# Reshaping a minibinder against pyridoxamine 5'-phosphate oxidase

The target is pyridoxamine 5'-phosphate oxidase from Streptomycetaceae.

Target sequence: MVRSDTPDGDVPDVWPADSRGAEDCTREQSLELLRQTVIGRLIHTDDAMPAVTPSCFTLDSLGEVVVPVPATWRADLMDGEVVGFQTDRFDEQTLQGWTVLIVGRSRLVTDPVKIAGLRHRGPLHWGHRPTSGYLSIHPELVTGQRFGS

Starting binder sequence: MSKKKRKKILEGLSPNFEEVLMLMLAMLFPDPKVQQEIKDQVYKKLEKEAKKNKSGTVSAKEAKNILVDVFKEHGGEHAKKIAKQILKILS

Computed backbone of the complex, before any changes:
């Protein structure tokens, strides 16, 4: 329950501060929520400007977030860069749900055995277009929030 | 604030400071209007701090503190904690 920004005695029955505010998730809870989804948004830099790009993803056996790189991207410029990856699920009627943000450095996937596995098992690329490769994101920061009704 | 004045204030900082700031804003504040408000406030406070320093610039530590404080003002303790952790990853 957040009290610093919301007056205690001035809360209507259905006002946003009626105890349905955000709750922080642990790292383990956040990773479990992430496993329930296959689509998120890569938050990255493109020509010195922020870009938010929808992307399918998978978690590999090492807990890395793996995303496909569209053929039109300069994947070499993303190697070693800090990126964000966010996924969520919300009920549109109740606005209950959760969001997970992962922040970490991306690395181009270069192991031919891993690449072959990724092409076979996913992640998918939007519109079934060929990818130029994959980025692996180490989840250095994992944060999640649940939102009540 | 002019580009020339902004560049002078940032002389003691990483050359990608503005890029980092914009990325952090995209991660934490999805509304572009809020992003611009926070960016303007950060640079205003950086300018104020630079005027206190003999060099006319700000240190990396001063800039980090200003950034974290402004993020807290707009997104509370949640935004403060995440901003600090992102900056640690970037260091």
């Amino acid at each position: 329950m957040v009290r610093s920004d919301t007056p205690d005695g001035d809360v209507p029955d259905v006002w946003p501060a009626d105890s349905r505010g955000a709750e922080d998730c642990t790292r383990e809870q956040s990773l479990e929520l992430l496993r329930q989804t296959v689509i998120g948004r890569l938050i990255h830099t493109d020509d010195a400007m922020p870009a938010v790009t929808p992307s399918c993803f998978t978690l590999d056996s090492l807990g890395e977030v793996v995303v496909p790189v569209p053929a039109t991207w300069r994947a070499d410029l993303m190697d070693g860069e800090v990126v964000g990856f966010q996924t969520d699920r919300f009920d549109e009627q109740t606005l209950q749900g959760w969001t997970v943000l992962i922040v970490g450095r991306s690395r181009l996937v270069t192991d031919p055995v891993k690449i072959a596995g990724l092409r076979h098992r996913g992640p998918l690329h939007w519109g079934h277009r060929p990818t130029s490769g994959y980025l692996s994101i180490h989840p250095e920061l994992v944060t999640g929030q649940r939102f009540g009704s | 604030m002019s580009k020339k004045k902004r560049k002078k204030i940032l002389e003691g900082l990483s050359p990608n400071f503005e890029e980092v700031l914009m990325l952090m804003l995209a991660m934490l504040f999805p509304d572009p209007k809020v992003q611009q408000e926070i960016k303007d406030q950060v640079y205003k406070k950086l300018e104020k701090e630079a005027k206190k320093n003999k060099s006319g610039t700000v240190s990396a530590k001063e800039a980090k503190n200003i950034l974290v404080d402004v993020f807290k003002e707009h997104g509370g303790e949640h935004a403060k904690k995440i901003a600090k952790q992102i900056l640690k990853i970037l260091s």

All structures here are computed rather than measured, and each change in binding reflects how a model rates that variant's predicted interface.

## Near the target's E81, R105 and Q145

What do the replacements E19Q, K39L and H78R do to the starting binder, our first baseline?

The predicted effect is negative. On binder helix 2, E19 lies against the target's T45, close to the like charge of target E81. Q19 removes that repulsion and hydrogen-bonds to E81, but gives up T45. On helix 5, R78 packs against and hydrogen-bonds to target Q145, as histidine does. Position 39, on helix 3, has no lasting target contact with either residue. These contacts do not clearly explain the decline, and the baseline stays.

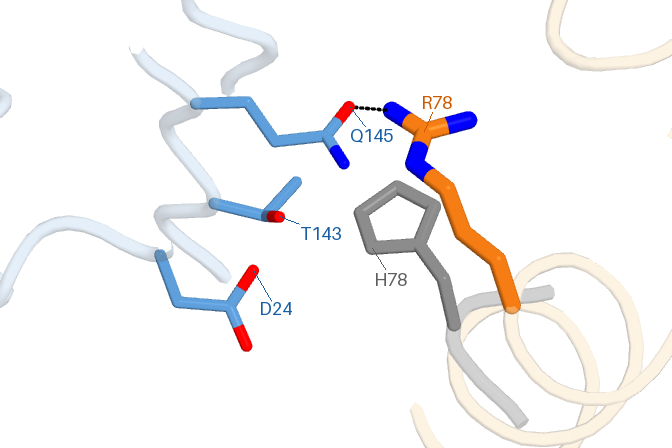
H78R beside target D24, T143 and Q145, with the old side chain gray, the new one orange and target residues blue. These views use one predicted model apiece and draw its polar contacts as dashes; a bond that most other predictions lack is treated as absent in the text.

How does the binder fare with E19K, I89L and L90K?

It is a far poorer predicted binder, with no reliable placement on the target. Lysine at 19 could in principle complement target E81. At the end of helix 5, however, I89 rests on target E140 and hydrogen-bonds through the backbone to target R105, while L90 covers target V82. Reshaping one and charging the other may disturb that packing.

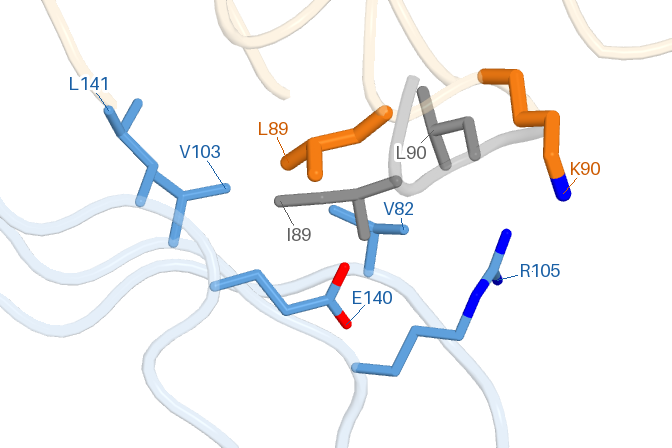
I89L and L90K near target V82, V103, R105 and E140.

## The patch around the target's I43 and V103

What follows from L23F, H78N and I86R?

Together they are predicted to be strongly deleterious, and the binding arrangement becomes uncertain. In the baseline, binder L23 sits against target I43 and H44, and binder I86 against target V103. Phenylalanine may crowd the first site, while arginine brings a charge to a nonpolar surface at the second. The shorter N78 may also struggle to reach target Q145.

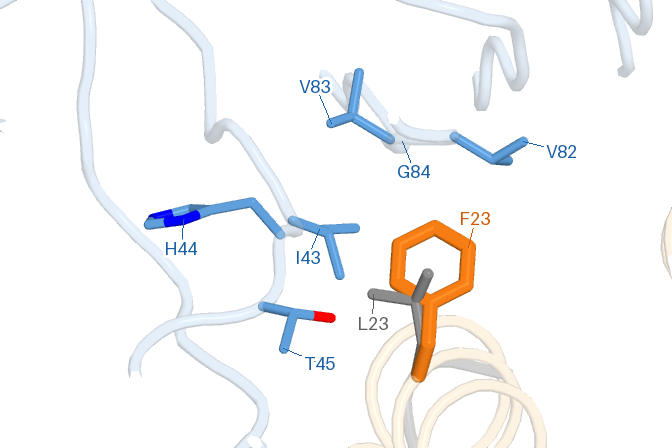
L23F, overlaid on the baseline's pose, near target I43, H44 and T45.

And if the replacements are M27F, H78Q and I82V?

The predicted effect is sharply negative, leaving no dependable model of the complex. Binder M27 fits against the target's I43, V83 and V103, where a rigid ring may settle less easily than flexible methionine. Valine shortens the binder side chain that meets target T143, and glutamine alters the hydrogen-bonding partner of target Q145. Their separate costs are unknown.

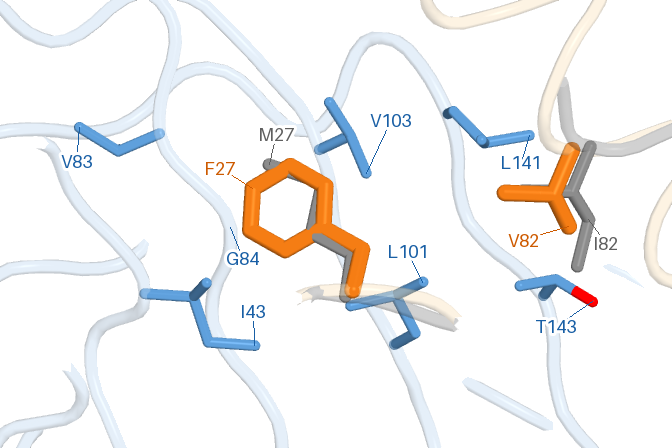
M27F and I82V, overlaid on the baseline's pose, near target I43, V83, V103 and T143.

Where do M22V, I86T and I89Q leave the design?

They are predicted to be very harmful, and the model cannot position the binder with confidence. Binder M22 normally reaches target P50, which valine may be too short to do. T86 and Q89 put polar groups where isoleucines meet target V103 and E140. A loss of nonpolar packing on both helices is a plausible cause.

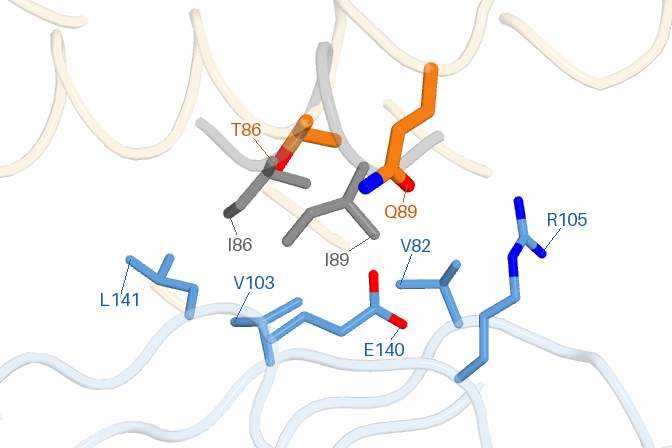
I89Q and I86T, overlaid on the baseline's pose, near target V82, V103 and E140.

## Binder position 19 and its neighbors

What comes of combining E19R, I82V and I89V?

This is a much poorer predicted binder, without a convincing docked structure. Arginine would suit the charge of target E81, but each valine removes a carbon from a binder side chain that meets the target, at T143 and E140 respectively. Thinner packing along helix 5 could outweigh any electrostatic gain.

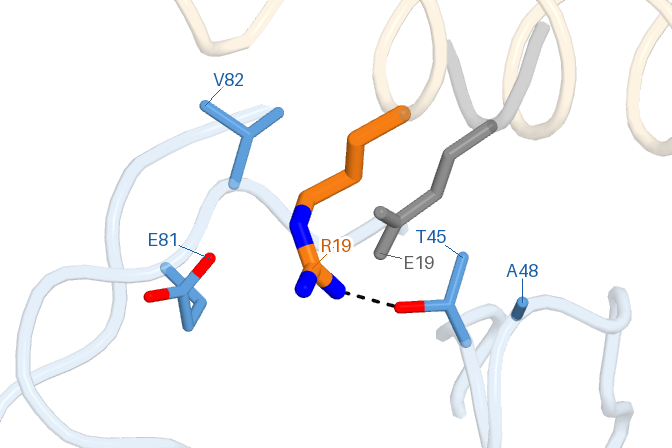
E19R near target T45, A48 and E81.

How about E19Y, L23P and I82K?

The set is predicted to be highly deleterious, and no trustworthy complex emerges. Proline lacks the backbone NH that a helix needs, so it may distort helix 2 just where L23 meets target I43 and H44. Tyrosine also adds bulk beside target T45, and lysine adds charge beside target T143.

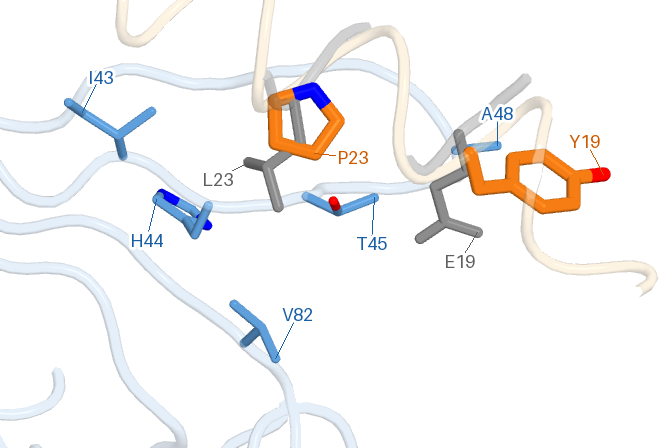
L23P and E19Y, overlaid on the baseline's pose, near target I43, H44 and T45.

What is the effect of E19H, A26E and H78K?

The predicted effect is strongly negative, with the binder's placement in doubt. Binder A26 only grazes target I43 and P50, and glutamate would press a charge toward these nonpolar residues. That is a plausible liability, though H19 beside target T45 and K78 beside target Q145 may contribute. The starting design remains the baseline.

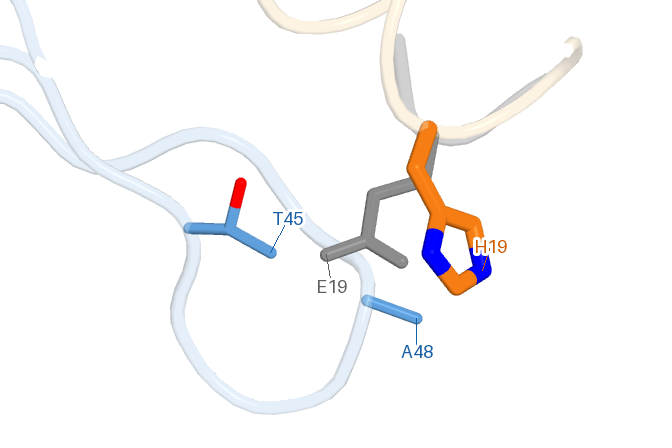
E19H, overlaid on the baseline's pose, near target T45 and A48.

## Helix 5 along the target's strands

What happens with A26V, H78R and I82Q?

The result is a better predicted binder, and all three replacements enter the baseline. Binder V26 packs against target I43 and P50, apparently filling room that alanine leaves. R78 forms a salt bridge with target D24 while still lying against Q145. Binder Q82 trades packing on target T143 for a hydrogen bond to it, and the unchanged I86 gains contact with target L141. No replacement can take sole credit, and H78R also appears in the unsuccessful first round, so its value may depend on its companions.

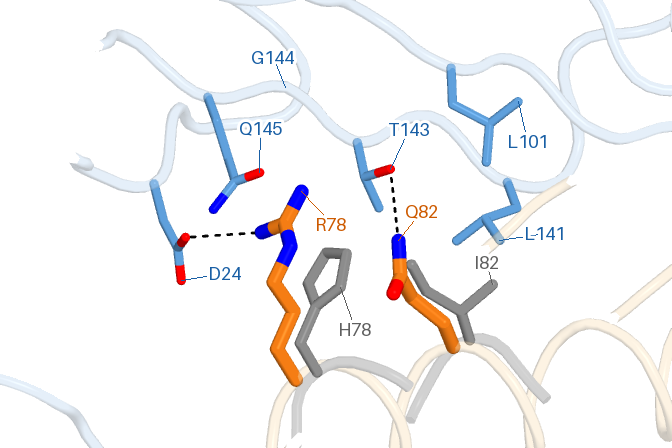
H78R and I82Q near target D24, T143 and Q145.

How does this baseline respond to R78M, I89L and L90K?

The predicted effect is heavily negative, although the binder still docks. M78 touches target D24 and Q145 but cannot form the salt bridge. L89 keeps isoleucine's contacts with target V82, V103 and E140 and the backbone hydrogen bond to R105. K90 still lies on target V82, and binder Q82 gains packing against target T143. With so much preserved, the lost charge pair and the lysine on a nonpolar surface are reasonable suspects. I89L and L90K also occur together in round 2, with a similarly large decline.

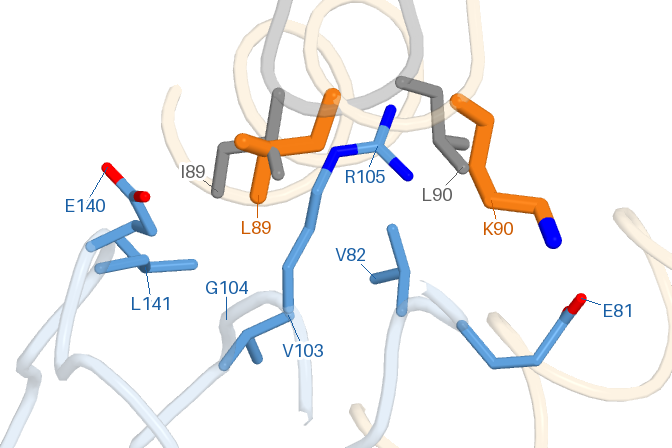
I89L and L90K near target V82, V103, R105 and E140.

What do L28R, R78H and I89S bring?

They are predicted to be severely harmful, and the docking is no longer reliable. Binder L28 only brushes target L101, an unpromising partner for arginine. Restoring H78 probably forfeits the salt bridge with target D24, and the small, polar S89 cannot cover target V82 and V103 as isoleucine does.

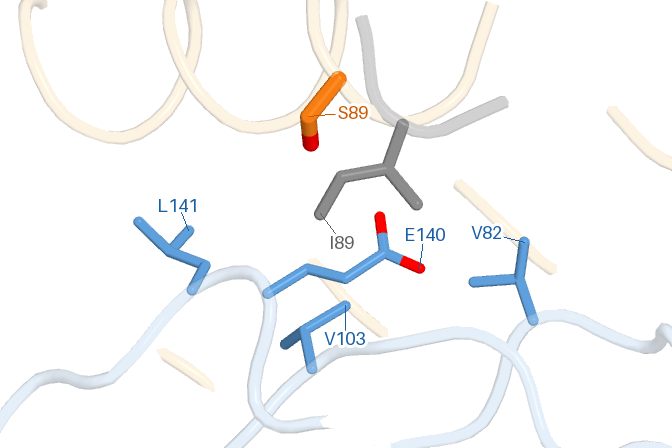
I89S near target V82, V103 and E140.

## The middle of helix 2 and the start of helix 5

What about M27Y, L28T and E77K?

This variant is a far poorer predicted binder, with no well-defined position on the target. Binder E77 has no persistent target contact and L28 hardly reaches target L101, so suspicion falls mostly on position 27. Like phenylalanine in round 4, tyrosine may fit badly among target I43, V83 and V103, though neither ring is tested alone.

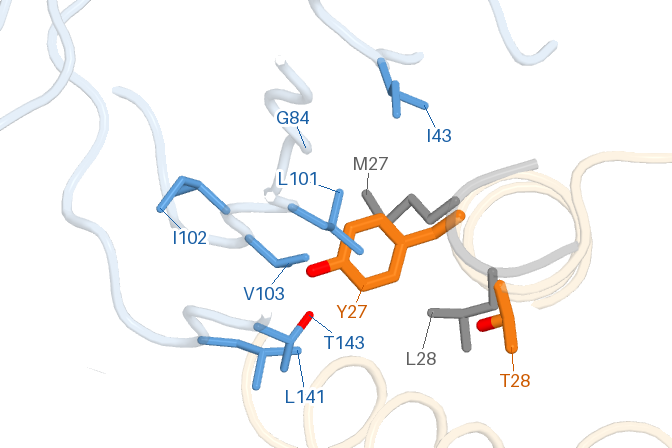
M27Y and L28T, overlaid on the baseline's pose, near target I43, L101 and V103.

How do G76E, R78Q and I86M play out?

The combination is predicted to be strongly deleterious, and the model finds no firm arrangement. Binder G76 makes no stable target contact, but it lies in the loop before helix 5, which may need glycine's backbone freedom. Q78 has no charge to pair with target D24, and M86 changes the shape presented to target V103 and L141.

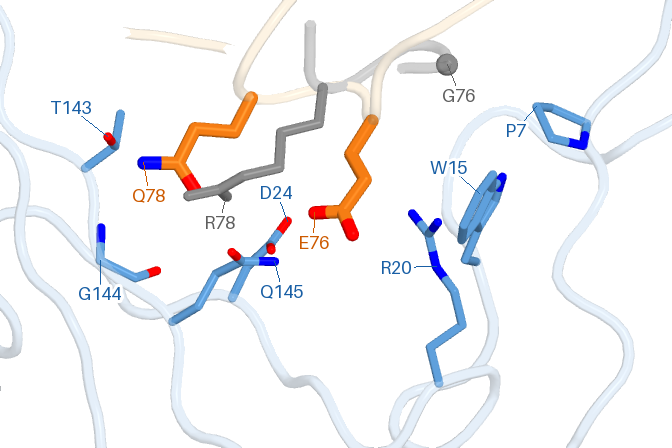
R78Q and G76E, overlaid on the baseline's pose, near target R20, D24 and Q145.

What if the round introduces V26A, R78F and I86V?

The predicted effect is very negative, and the bound structure is uncertain. Alanine undoes the added bulk against target I43 and P50, while valine offers less surface to target V103 and L141. The ring of F78 can make neither a salt bridge nor a side-chain hydrogen bond. Several small losses may be adding up.

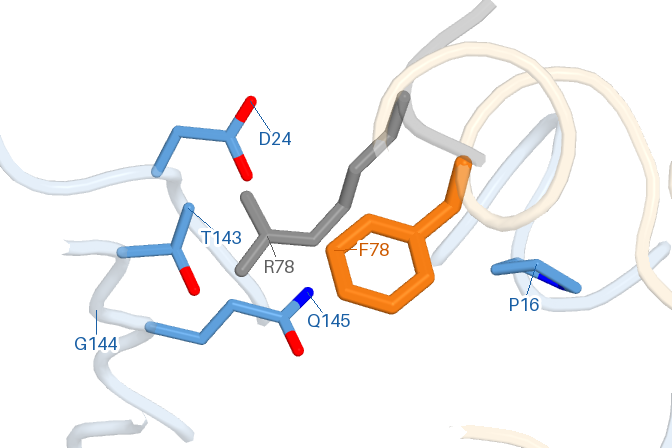
R78F near target D24, T143 and Q145.

Where does the design stand with L23H, R78S and Q85T?

It is a much poorer predicted binder, again lacking a credible placement. H23 puts a polar ring where leucine meets target I43 and H44. S78 is uncharged and probably too short to reach target D24, and T85 may not extend to target L141 as glutamine does. The design from round 9 remains the baseline.

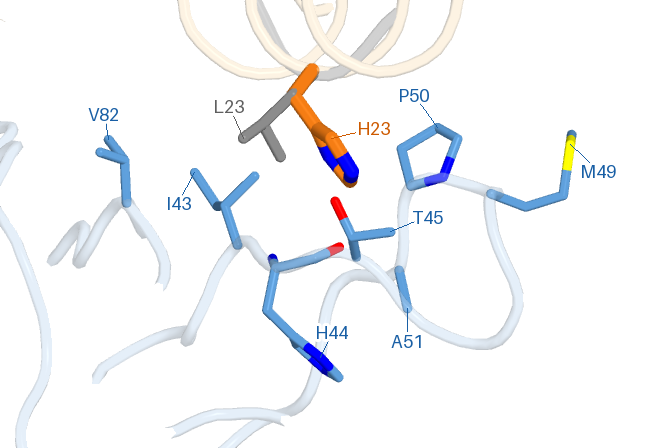
L23H, overlaid on the baseline's pose, near target I43, H44 and P50.

## Helix 2 and the loop before it

What results from S14N, N16Q and Q82I?

These replacements are predicted to be beneficial, and all pass into the baseline. At the start of helix 2, N16 has no steady partner on the target, whereas the longer Q16 hydrogen-bonds to target E81. Binder I82 restores the original packing on target T143 in place of a hydrogen bond, suggesting that this bond is dispensable. Loop position 14 has no lasting target contact before or after.

Other contacts shift too. Binder V20 gains target V82 as binder L90 loses it, and binder M27 leaves target V83. Binder E19 moves from target A48 to T45, close to E81 again. The new hydrogen bond may help, but its share cannot be separated from the rest.

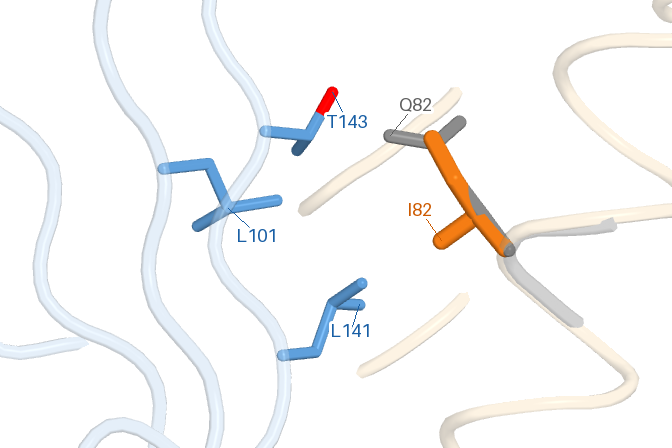
Q82I near target L101, L141 and T143.

How does the binder take E19D, L23R and M27F?

They are predicted to be very harmful, with no reliable complex, and the baseline is unchanged. D19 keeps the negative charge near target E81 on a shorter side chain. R23 brings charge to leucine's site against target I43, H44 and P50, and F27 sets a rigid ring where methionine meets target I43, L101 and V103. Disrupted nonpolar packing is a likely explanation.

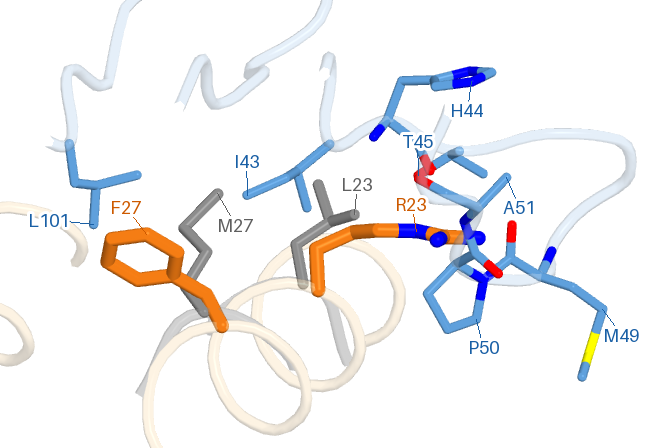
M27F and L23R, overlaid on the baseline's pose, near target I43, H44, P50 and L101.

## The whole interface

The best design comes from round 16 and differs from the start by S14N, N16Q, A26V and H78R. It is a far better predicted binder than the starting design, and its interface is modelled with confidence.

Final binder sequence: MSKKKRKKILEGLNPQFEEVLMLMLVMLFPDPKVQQEIKDQVYKKLEKEAKKNKSGTVSAKEAKNILVDVFKEHGGERAKKIAKQILKILS

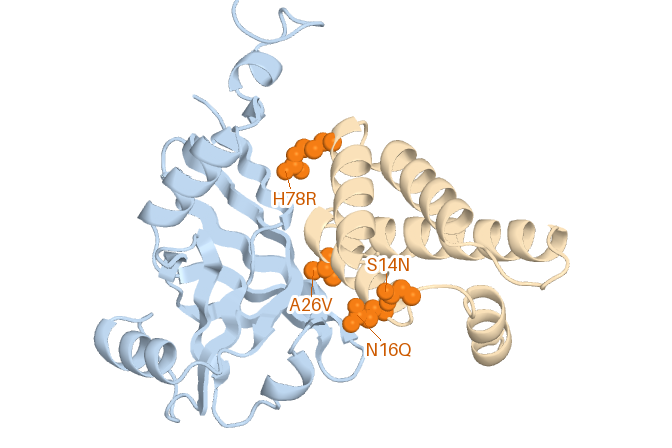
The final complex, with the target pale blue, the binder pale orange and side chains that differ from the start as orange spheres.

The predictions favor aliphatic side chains laid across the target's strands. On binder helix 2, V20 meets target V82, while M22, L23, V26 and M27 cover the patch formed by target I43, H44, P50, L101 and V103. On helix 5, isoleucines at 82, 86 and 89 run along target T143, L141, V103 and E140. Binder Q85 rests on target L141, and positions 89 and 90 make backbone hydrogen bonds to target R105.

At the edges, the predictions favor long polar side chains. Binder Q16 reaches target E81, and binder R78 now hydrogen-bonds to target T143 and Q145, so its earlier salt bridge with D24 appears not to be essential. Binder E19 stays against target T45 despite the nearby E81, as no variant replacing it improves the prediction.

Because every round changes several residues, the cautions are inferences. The predictions argue against rings at binder positions 23 and 27, proline in helix 2, charge at 23, 26, 86 or 90, and smaller side chains at 82, 86 or 89.